Side-chain changes in a nanobody against a PqqD family protein

The target is an HPr-rel-A system PqqD family protein from Ignavibacteriota, possibly one domain of it: MLNISIPKNLAVSDSGFLFLTSTGETFTLNEIGHFIFKQFQQNGTLEDVKKKVVQEYDVDPASLEKDLDDFIGQLKAYNLVETK

The starting binder is a 124-residue nanobody: QVQLQESGGGLVQPGGSLRLSCAASGFTIDDDALSWVRQAPGEGREWVSGIPGGTGRIDYADSVKGRFTIARDNVKNTLYLLMDSLKSDDTAVYYCAKDKLIRYGGYVGTAESWGQGTQVTVSS

Predicted starting complex, target first:
Amino acid sequence: MLNISIPKNLAVSDSGFLFLTSTGETFTLNEIGHFIFKQFQQNGTLEDVKKKVVQEYDVDPASLEKDLDDFIGQLKAYNLVETK
Amino acid sequence: QVQLQESGGGLVQPGGSLRLSCAASGFTIDDDALSWVRQAPGEGREWVSGIPGGTGRIDYADSVKGRFTIARDNVKNTLYLLMDSLKSDDTAVYYCAKDKLIRYGGYVGTAESWGQGTQVTVSS
């Protein structure tokens, strides 16, 4: 089971601006990316996130698993989330 | 090539005002999310404010809300930070930055870029 958490050195604004205090890097997310990130901030499980994305967005369910994995991979690569 | 150049810093007294400018080249400023970040002497960097490239909301760090205003002039391709009611805690080098865009369902966005910074000193 994949657990996703927000690093303590990441500052997140209410509107979805991300700032890594350790490196000074700044990031933004697209609308659906920001929606997903907020679920992780609220300790949402990956299964809960998938349900909420389908409820809130007209996404192709066949693509959801891959697109979410790709998105999480990007976040990990930039040190914006941690996984266990 | 993306370039950012900050200007408008200086020495002001507490309660004073300044307008910082960030002239952009190599991209159209209204297409990208931009941020102001500052670094006080001997301290880490602190995010100050951001403006989105498309739909979305301007945001501010709690420490500057109500005193600072971020704005964009698409004709001059320039980002501004209007600073009012300045305090000694606002003393820092201020940088503008082009944010990296991370997308769900798309190609990973543009590379991060920084200016060289402009010094703001608030002294009594």
């Amino acid at each position: 089971m994949l657990n996703i958490s927000i690093p303590k050195n990441l500052a997140v604004s209410d509107s979805g601006f991300l700032f890594l205090t350790s490196t000074g890097e700044t990031f933004t997310l697209n609308e659906i990316g920001h929606f997903i990130f907020k679920q992780f901030q609220q300790n949402g499980t990956l299964e809960d996130v998938k349900k909420k994305v389908v409820q809130e967005y007209d996404v192709d369910p066949a693509s959801l698993e891959k697109d979410l994995d790709d998105f999480i991979g990007q976040l990990k690569a930039y040190n914006l989330v941690e996984t266990k | 090539q993306v370039q950012l150049q900050e200007s408008g810093g200086g020495l002001v007294q507490p309660g004073g005002s300044l307008r910082l400018s960030c002239a952009a080249s190599g991209f159209t400023i209204d297409d990208d999310a931009l941020s102001w970040v500052r670094q006080a002497p001997g301290e880490g960097r602190e995010w100050v404010s951001g403006i989105p490239g498309g739909t979305g909301r301007i945001d501010y760090a709690d420490s500057v809300k109500g005193r600072f205003t971020i704005a964009r002039d698409n004709v001059k391709n320039t980002l501004y930070l209007l600073m009012d009611s300045l305090k000694s805690d606002d003393t820092a080098v201020y940088y503008c930055a082009k944010d990296k865009l991370i997308r769900y369902g798309g190609y990973v966005g543009t590379a991060e870029s920084w200016g060289q910074g402009t010094q703001v000193t608030v002294s009594s």

The site has two parts. The target's strands present Phe17, Phe19 and the stretch from Gly24 to Leu29, while its helices present a largely hydrophobic surface that includes Ile32, Ile36, Leu68, Phe71 and Tyr78. The nanobody's CDR3 spans both, pairing its backbone with that of target Thr26, Thr28 and Asn30. Framework residues Val37 and Trp47 cover target Phe19, and Asp59 of CDR2 hydrogen-bonds to target Ser13 and Ser15.

Every structure and binding effect described here is a computational prediction, not a measurement. Numbering runs sequentially along each chain and follows no antibody scheme. Each round mutates the nanobody and compares the result with the parent sequence, the best design up to that point.

1. Tyr104His makes the nanobody less likely to bind, by the model. This CDR3 tyrosine lies among target Ile32, Ile36, Asp67, Leu68 and Phe71, with its backbone hydrogen-bonded to target Asn30. The variant cannot be placed reliably on the target. Histidine is smaller and more polar, so it probably suits this mostly hydrophobic patch less well. Tyrosine stays.

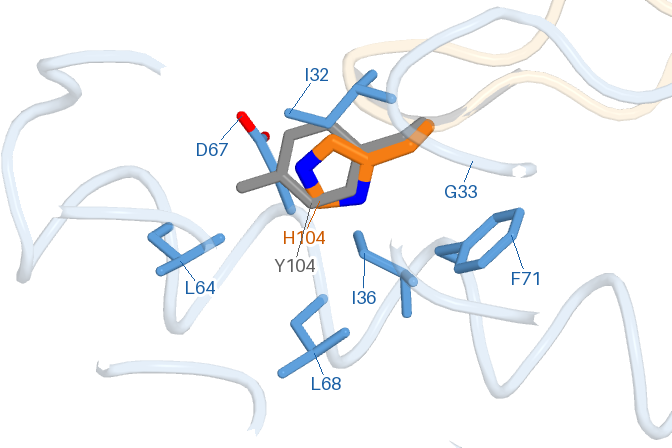
Tyr104His, with the old side chain in gray, the new one in orange and target residues, including Ile32, Ile36, Leu68 and Phe71, in blue. Dashes in these pictures mark polar contacts in a single prediction; the text follows the consensus of the predictions, so the two can differ.

2. With Gly106Ser, the modelled interaction gets weaker. Gly106 in CDR3 only grazes target Gln74, and the variant has no dependable bound structure, so contacts do not explain the loss. The loop may need a backbone shape that glycine adopts more easily than serine. The parent sequence is unchanged.

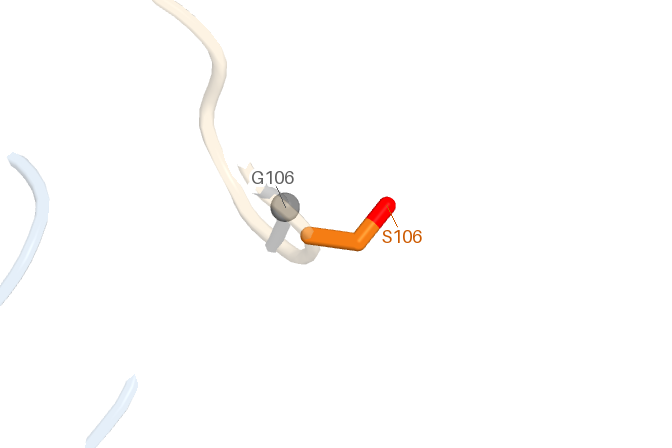
Gly106Ser, with no target residue near enough to be drawn.

3. Asp99His is predicted to bind more tightly. The CDR3 aspartate lies along target Thr26, Phe27 and Thr28 and hydrogen-bonds to Thr26. Histidine keeps those neighbours, reaches target Phe17 and bonds instead to the backbone of Phe27. Nearby, binder Leu101 gains contact with target Thr28, and binder Glu112 and Trp114 add interactions with target Thr26, although binder Lys100 loses its salt bridge to target Glu25. A ring that can hydrogen-bond plausibly suits these aromatic surroundings better than a carboxylate, which is costly to remove from water. His99 is carried forward.

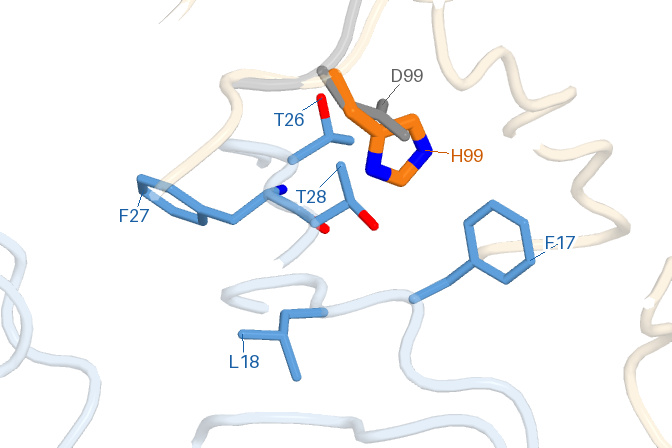
Asp99His beside target Phe17, Thr26, Phe27 and Thr28.

4. Under Ser35Pro, the modelled interface deteriorates sharply. Ser35 in CDR1 makes only marginal contact with target Phe17, and no trustworthy complex emerges for the variant. Proline removes a backbone hydrogen-bond donor and restricts the chain, so it may disturb the nanobody's own structure beneath the binding face. Serine is retained.

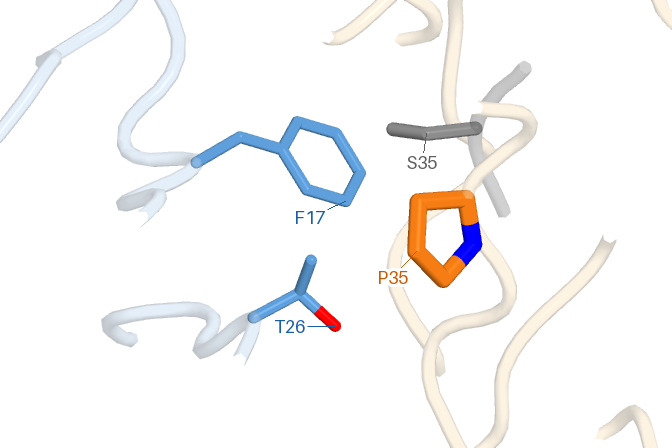
Ser35Pro near target Phe17 and Thr26.

5. Ile102Pro is far less likely to bind, by the model. Ile102 in CDR3 bridges the two parts of the site, touching target Phe27, Leu29, Phe71, Gln74 and Tyr78 while pairing with the backbone of Thr28 and Asn30. The variant's placement is uncertain, but proline would be expected to compromise both the hydrophobic fit and the backbone pairing. The mutation is dropped.

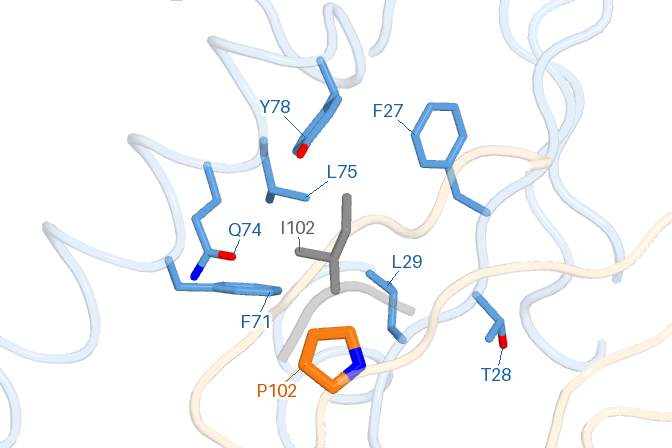
Ile102Pro, laid onto the parent's pose, among target Phe27, Leu29, Phe71, Gln74 and Tyr78.

6. Tyr104Phe is predicted to bind more weakly. Phenylalanine preserves the tyrosine's contacts with the target helices and its backbone bond to target Asn30, and even adds target Leu64. The contacts therefore do not account for the result. The missing hydroxyl appears to matter, although no partner for it is evident on the target. Tyrosine remains.

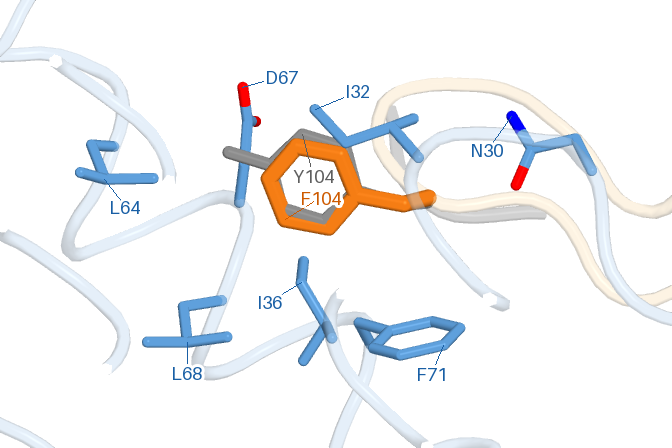
Tyr104Phe among target Ile32, Ile36, Leu64, Asp67, Leu68 and Phe71.

7. With Ala33Gly, the modelled interaction gets much weaker. Ala33 in CDR1 rests against target Thr28, whereas the glycine variant has no well-defined binding position. Removing the methyl group probably costs a close fit and also loosens the backbone, a reminder that even a tiny side chain can matter. Alanine is kept.

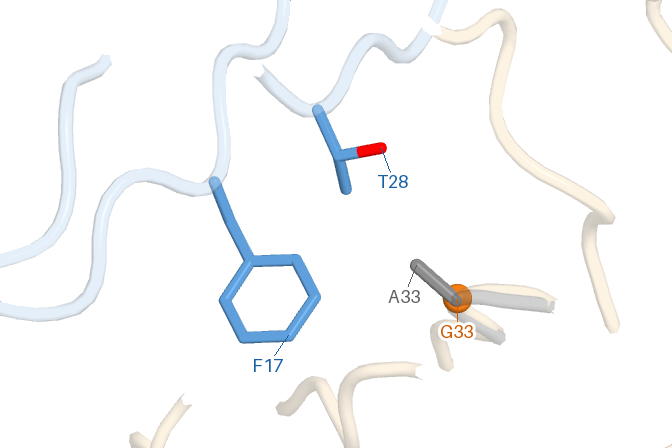
Ala33Gly next to target Phe17 and Thr28.

8. Tyr104His, now made in the parent sequence carrying His99, is predicted to bind much more weakly. As in round 1, tyrosine sits against the target helices and the histidine variant cannot be positioned with confidence. A loss in both backgrounds supports the inference that this patch prefers the larger ring. The parent sequence stands.

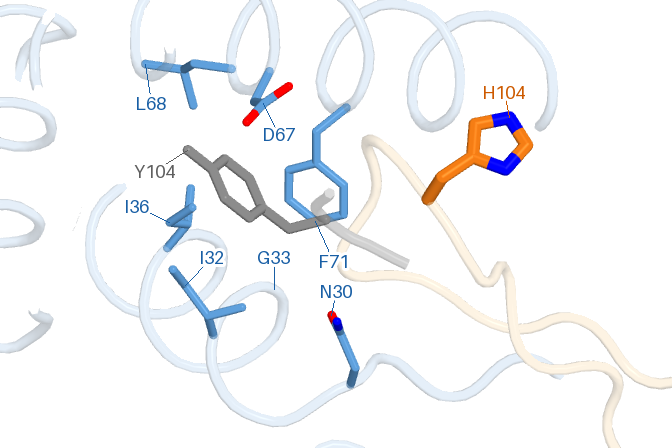
Tyr104His, superimposed on the parent's pose, with target Asn30, Ile32, Ile36, Leu68 and Phe71.

9. Gly50Gln makes the modelled interface deteriorate greatly. Gly50 in CDR2 is just within reach of target Phe17, and the variant gives no reliable complex. Glutamine may simply not fit beside that ring: a position with little contact can still be valuable for the room it leaves. Glycine stays.

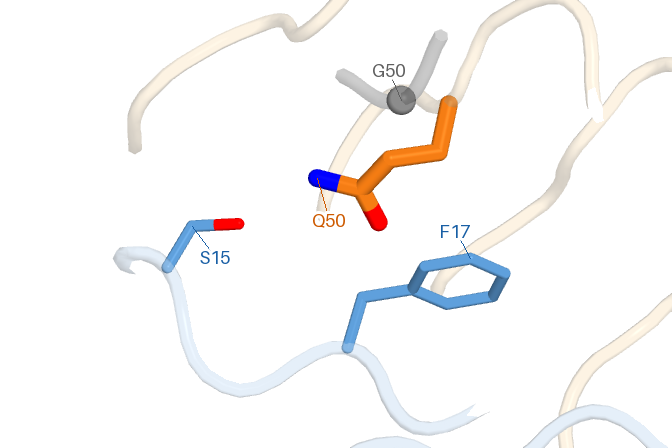
Gly50Gln near target Ser15 and Phe17.

10. Arg103Phe leaves the nanobody much less likely to bind, by the model. Arg103 in CDR3 leans on target Asn30, and its backbone hydrogen-bonds to target Gln74. The variant's contacts cannot be assigned confidently. A rigid, nonpolar ring may be a poor substitute for a flexible, charged chain beside these polar residues, and the mutation is not kept.

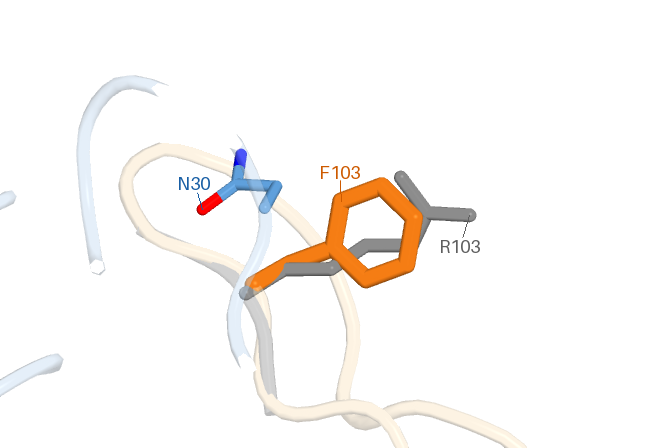
Arg103Phe beside target Asn30.

11. Lys100Arg makes the modelled interaction much stronger. Both residues pair with the backbone of target Thr26 and Thr28 and lie against target Phe27 and Tyr78. Arginine adds a hydrogen bond to Tyr78, and framework Arg45 gains contact with target Gly24. Since the charge is unchanged, the benefit probably comes from the reach and hydrogen-bonding geometry of the flat guanidinium group. Arg100 joins His99 in the parent sequence.

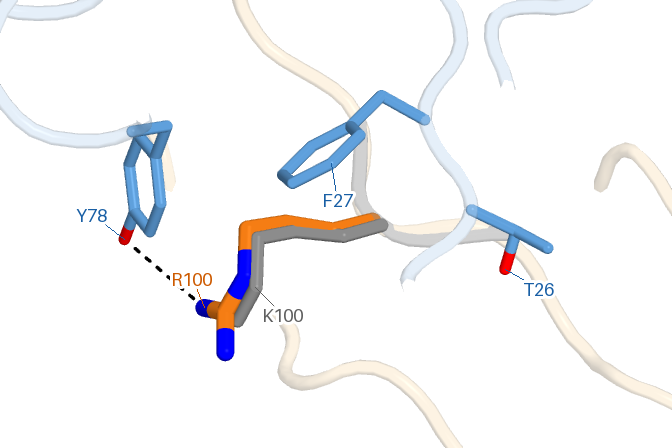
Lys100Arg with target Thr26, Phe27 and Tyr78.

12. Arg103Ala is predicted to bind more weakly. Alanine still touches target Asn30, but the backbone bond to target Gln74 disappears. Binder Ile102 loses its contact with target Leu29 and its backbone pairing with Asn30, and binder Arg45 leaves target Gly24. New contacts from binder Val108 to target Gln74 and Tyr78 apparently do not compensate. Together with round 10, this suggests that arginine helps hold the loop in place, and it is retained.

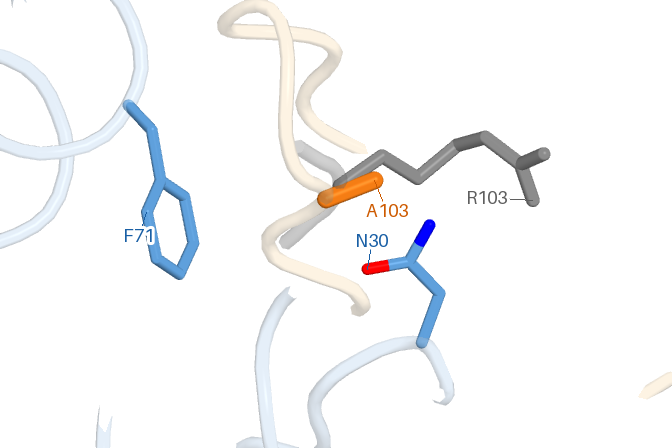
Arg103Ala near target Asn30 and Phe71.

13. With Ala97Thr, the modelled interface improves. Alanine at the base of CDR3 scarcely reaches target Thr26, whereas threonine sits against it and forms a hydrogen bond. Some interactions lapse: binder Arg45 with target Gly24, binder Trp114 with target Thr26, and a bond from the backbone of binder Arg57 to target Ser15. The new polar pairing seems to outweigh them, and Thr97 is carried forward.

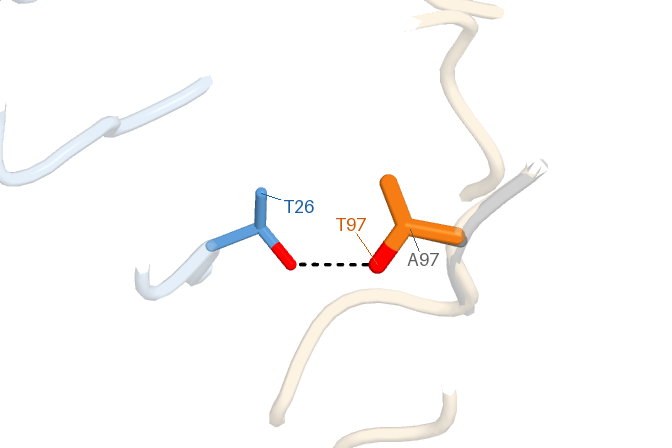
Ala97Thr beside target Thr26.

14. Lys98Tyr is far less likely to bind, by the model. Lys98 in CDR3 has only a glancing contact with target Thr26, and the variant's bound arrangement is unresolved, so the interface offers no direct explanation. A bulky ring here might disturb the base of the loop. Lysine remains.

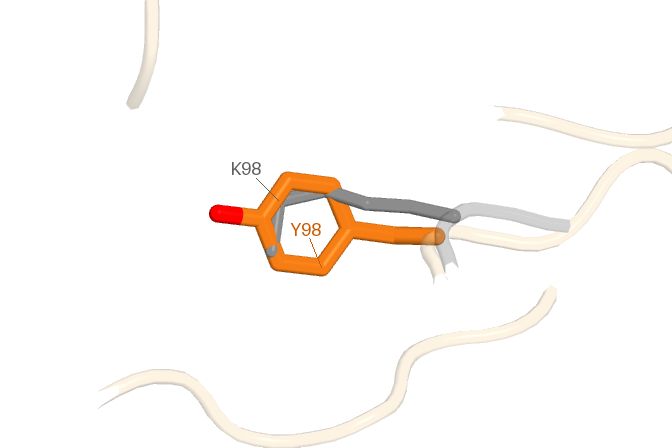
Lys98Tyr, with no target residue within drawing distance.

15. Under Ile51Leu, the modelled interaction gets weaker. Either side chain at this CDR2 position hardly meets target Phe17, so the contacts leave the difference unexplained. Moving the side chain's branch point could alter packing within the nanobody itself. Isoleucine is kept.

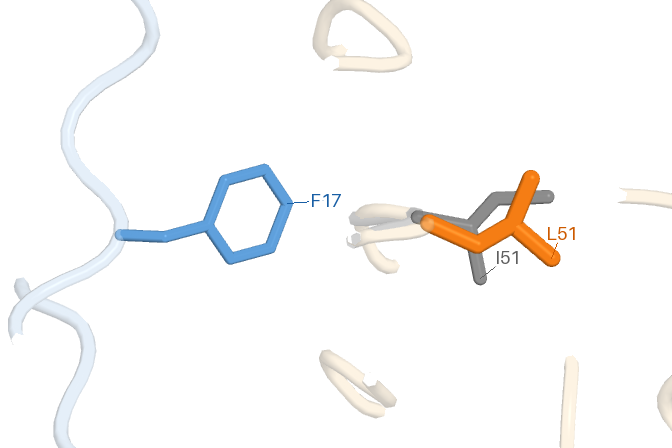
Ile51Leu near target Phe17.

16. Ser35Tyr is predicted to bind far more weakly. Serine only brushes target Phe17, and the tyrosine variant yields no convincing complex. A large ring may crowd the space beside the target strands. Proline also fares badly here, which suggests a need for a small residue with an ordinary backbone. Serine stays.

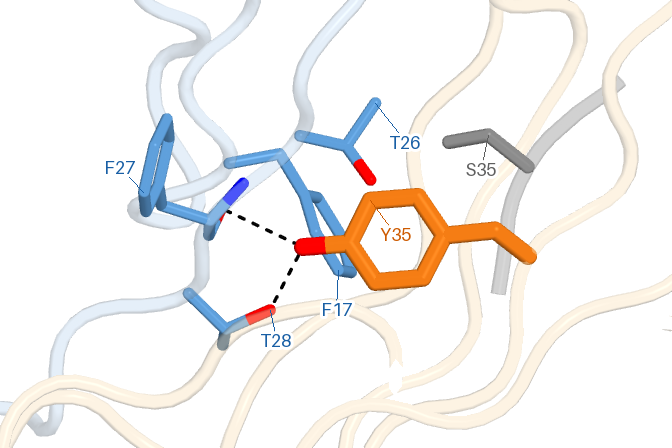
Ser35Tyr with target Phe17, Thr26, Phe27 and Thr28.

17. With Leu101Phe, the modelled interface deteriorates severely. Leucine in CDR3 lies over target Thr28 and Leu29, while phenylalanine contacts Leu29 and Asn30 and gives up Thr28. The flat, larger ring probably fits this stretch less closely than the branched chain, though the modest shift may not explain so large a loss. The mutation is dropped.

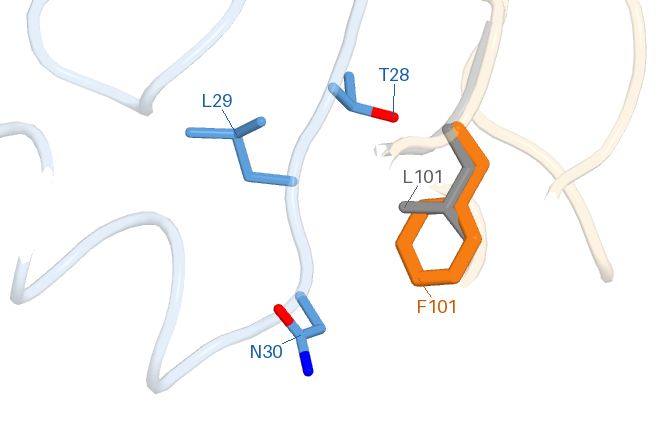
Leu101Phe along target Thr28, Leu29 and Asn30.

The best design of the series carries Ala97Thr + Asp99His + Lys100Arg. Its interface is modelled with confidence, and it is predicted to bind much more tightly than the starting nanobody.

Its sequence is: QVQLQESGGGLVQPGGSLRLSCAASGFTIDDDALSWVRQAPGEGREWVSGIPGGTGRIDYADSVKGRFTIARDNVKNTLYLLMDSLKSDDTAVYYCTKHRLIRYGGYVGTAESWGQGTQVTVSS

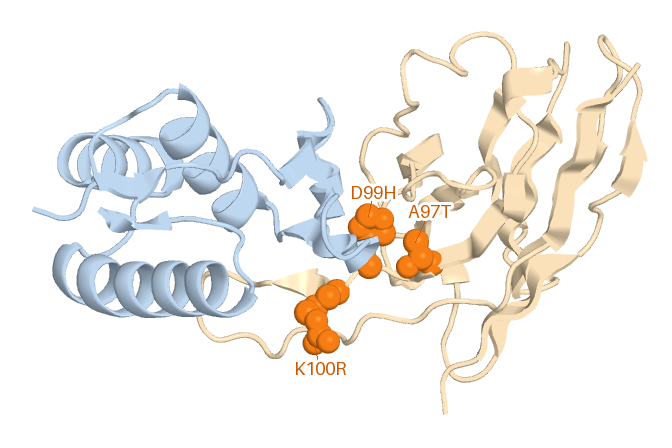
The final complex, with the target in pale blue, the nanobody in pale orange and the side chains of Thr97, His99 and Arg100 as orange spheres.

Against this target, the predictions favor a CDR3 that pairs its backbone with the target's from Thr26 to Asn30 and extends onto the helices. On the strand side, they favor a small hydrogen-bonding threonine at binder position 97 for target Thr26, histidine over aspartate at 99 beside target Phe17, and leucine over phenylalanine at 101. Toward the helices, they favor arginine at 100 to bond with target Tyr78, hydrophobic isoleucine at 102, arginine at 103 and tyrosine, with its hydroxyl, at 104. Binder Val37, Trp47 and Asp59 hold their contacts in both the starting and final designs, though no round tests alternatives.

The predictions also favor leaving the small binder residues Ala33, Ser35, Gly50 and Gly106 as they are, along with Ile51 and Lys98, even though these touch the target little. They disfavor proline at 35 or 102, added bulk at 35 or 50, and the aromatic replacements tried at 98, 101 and 103.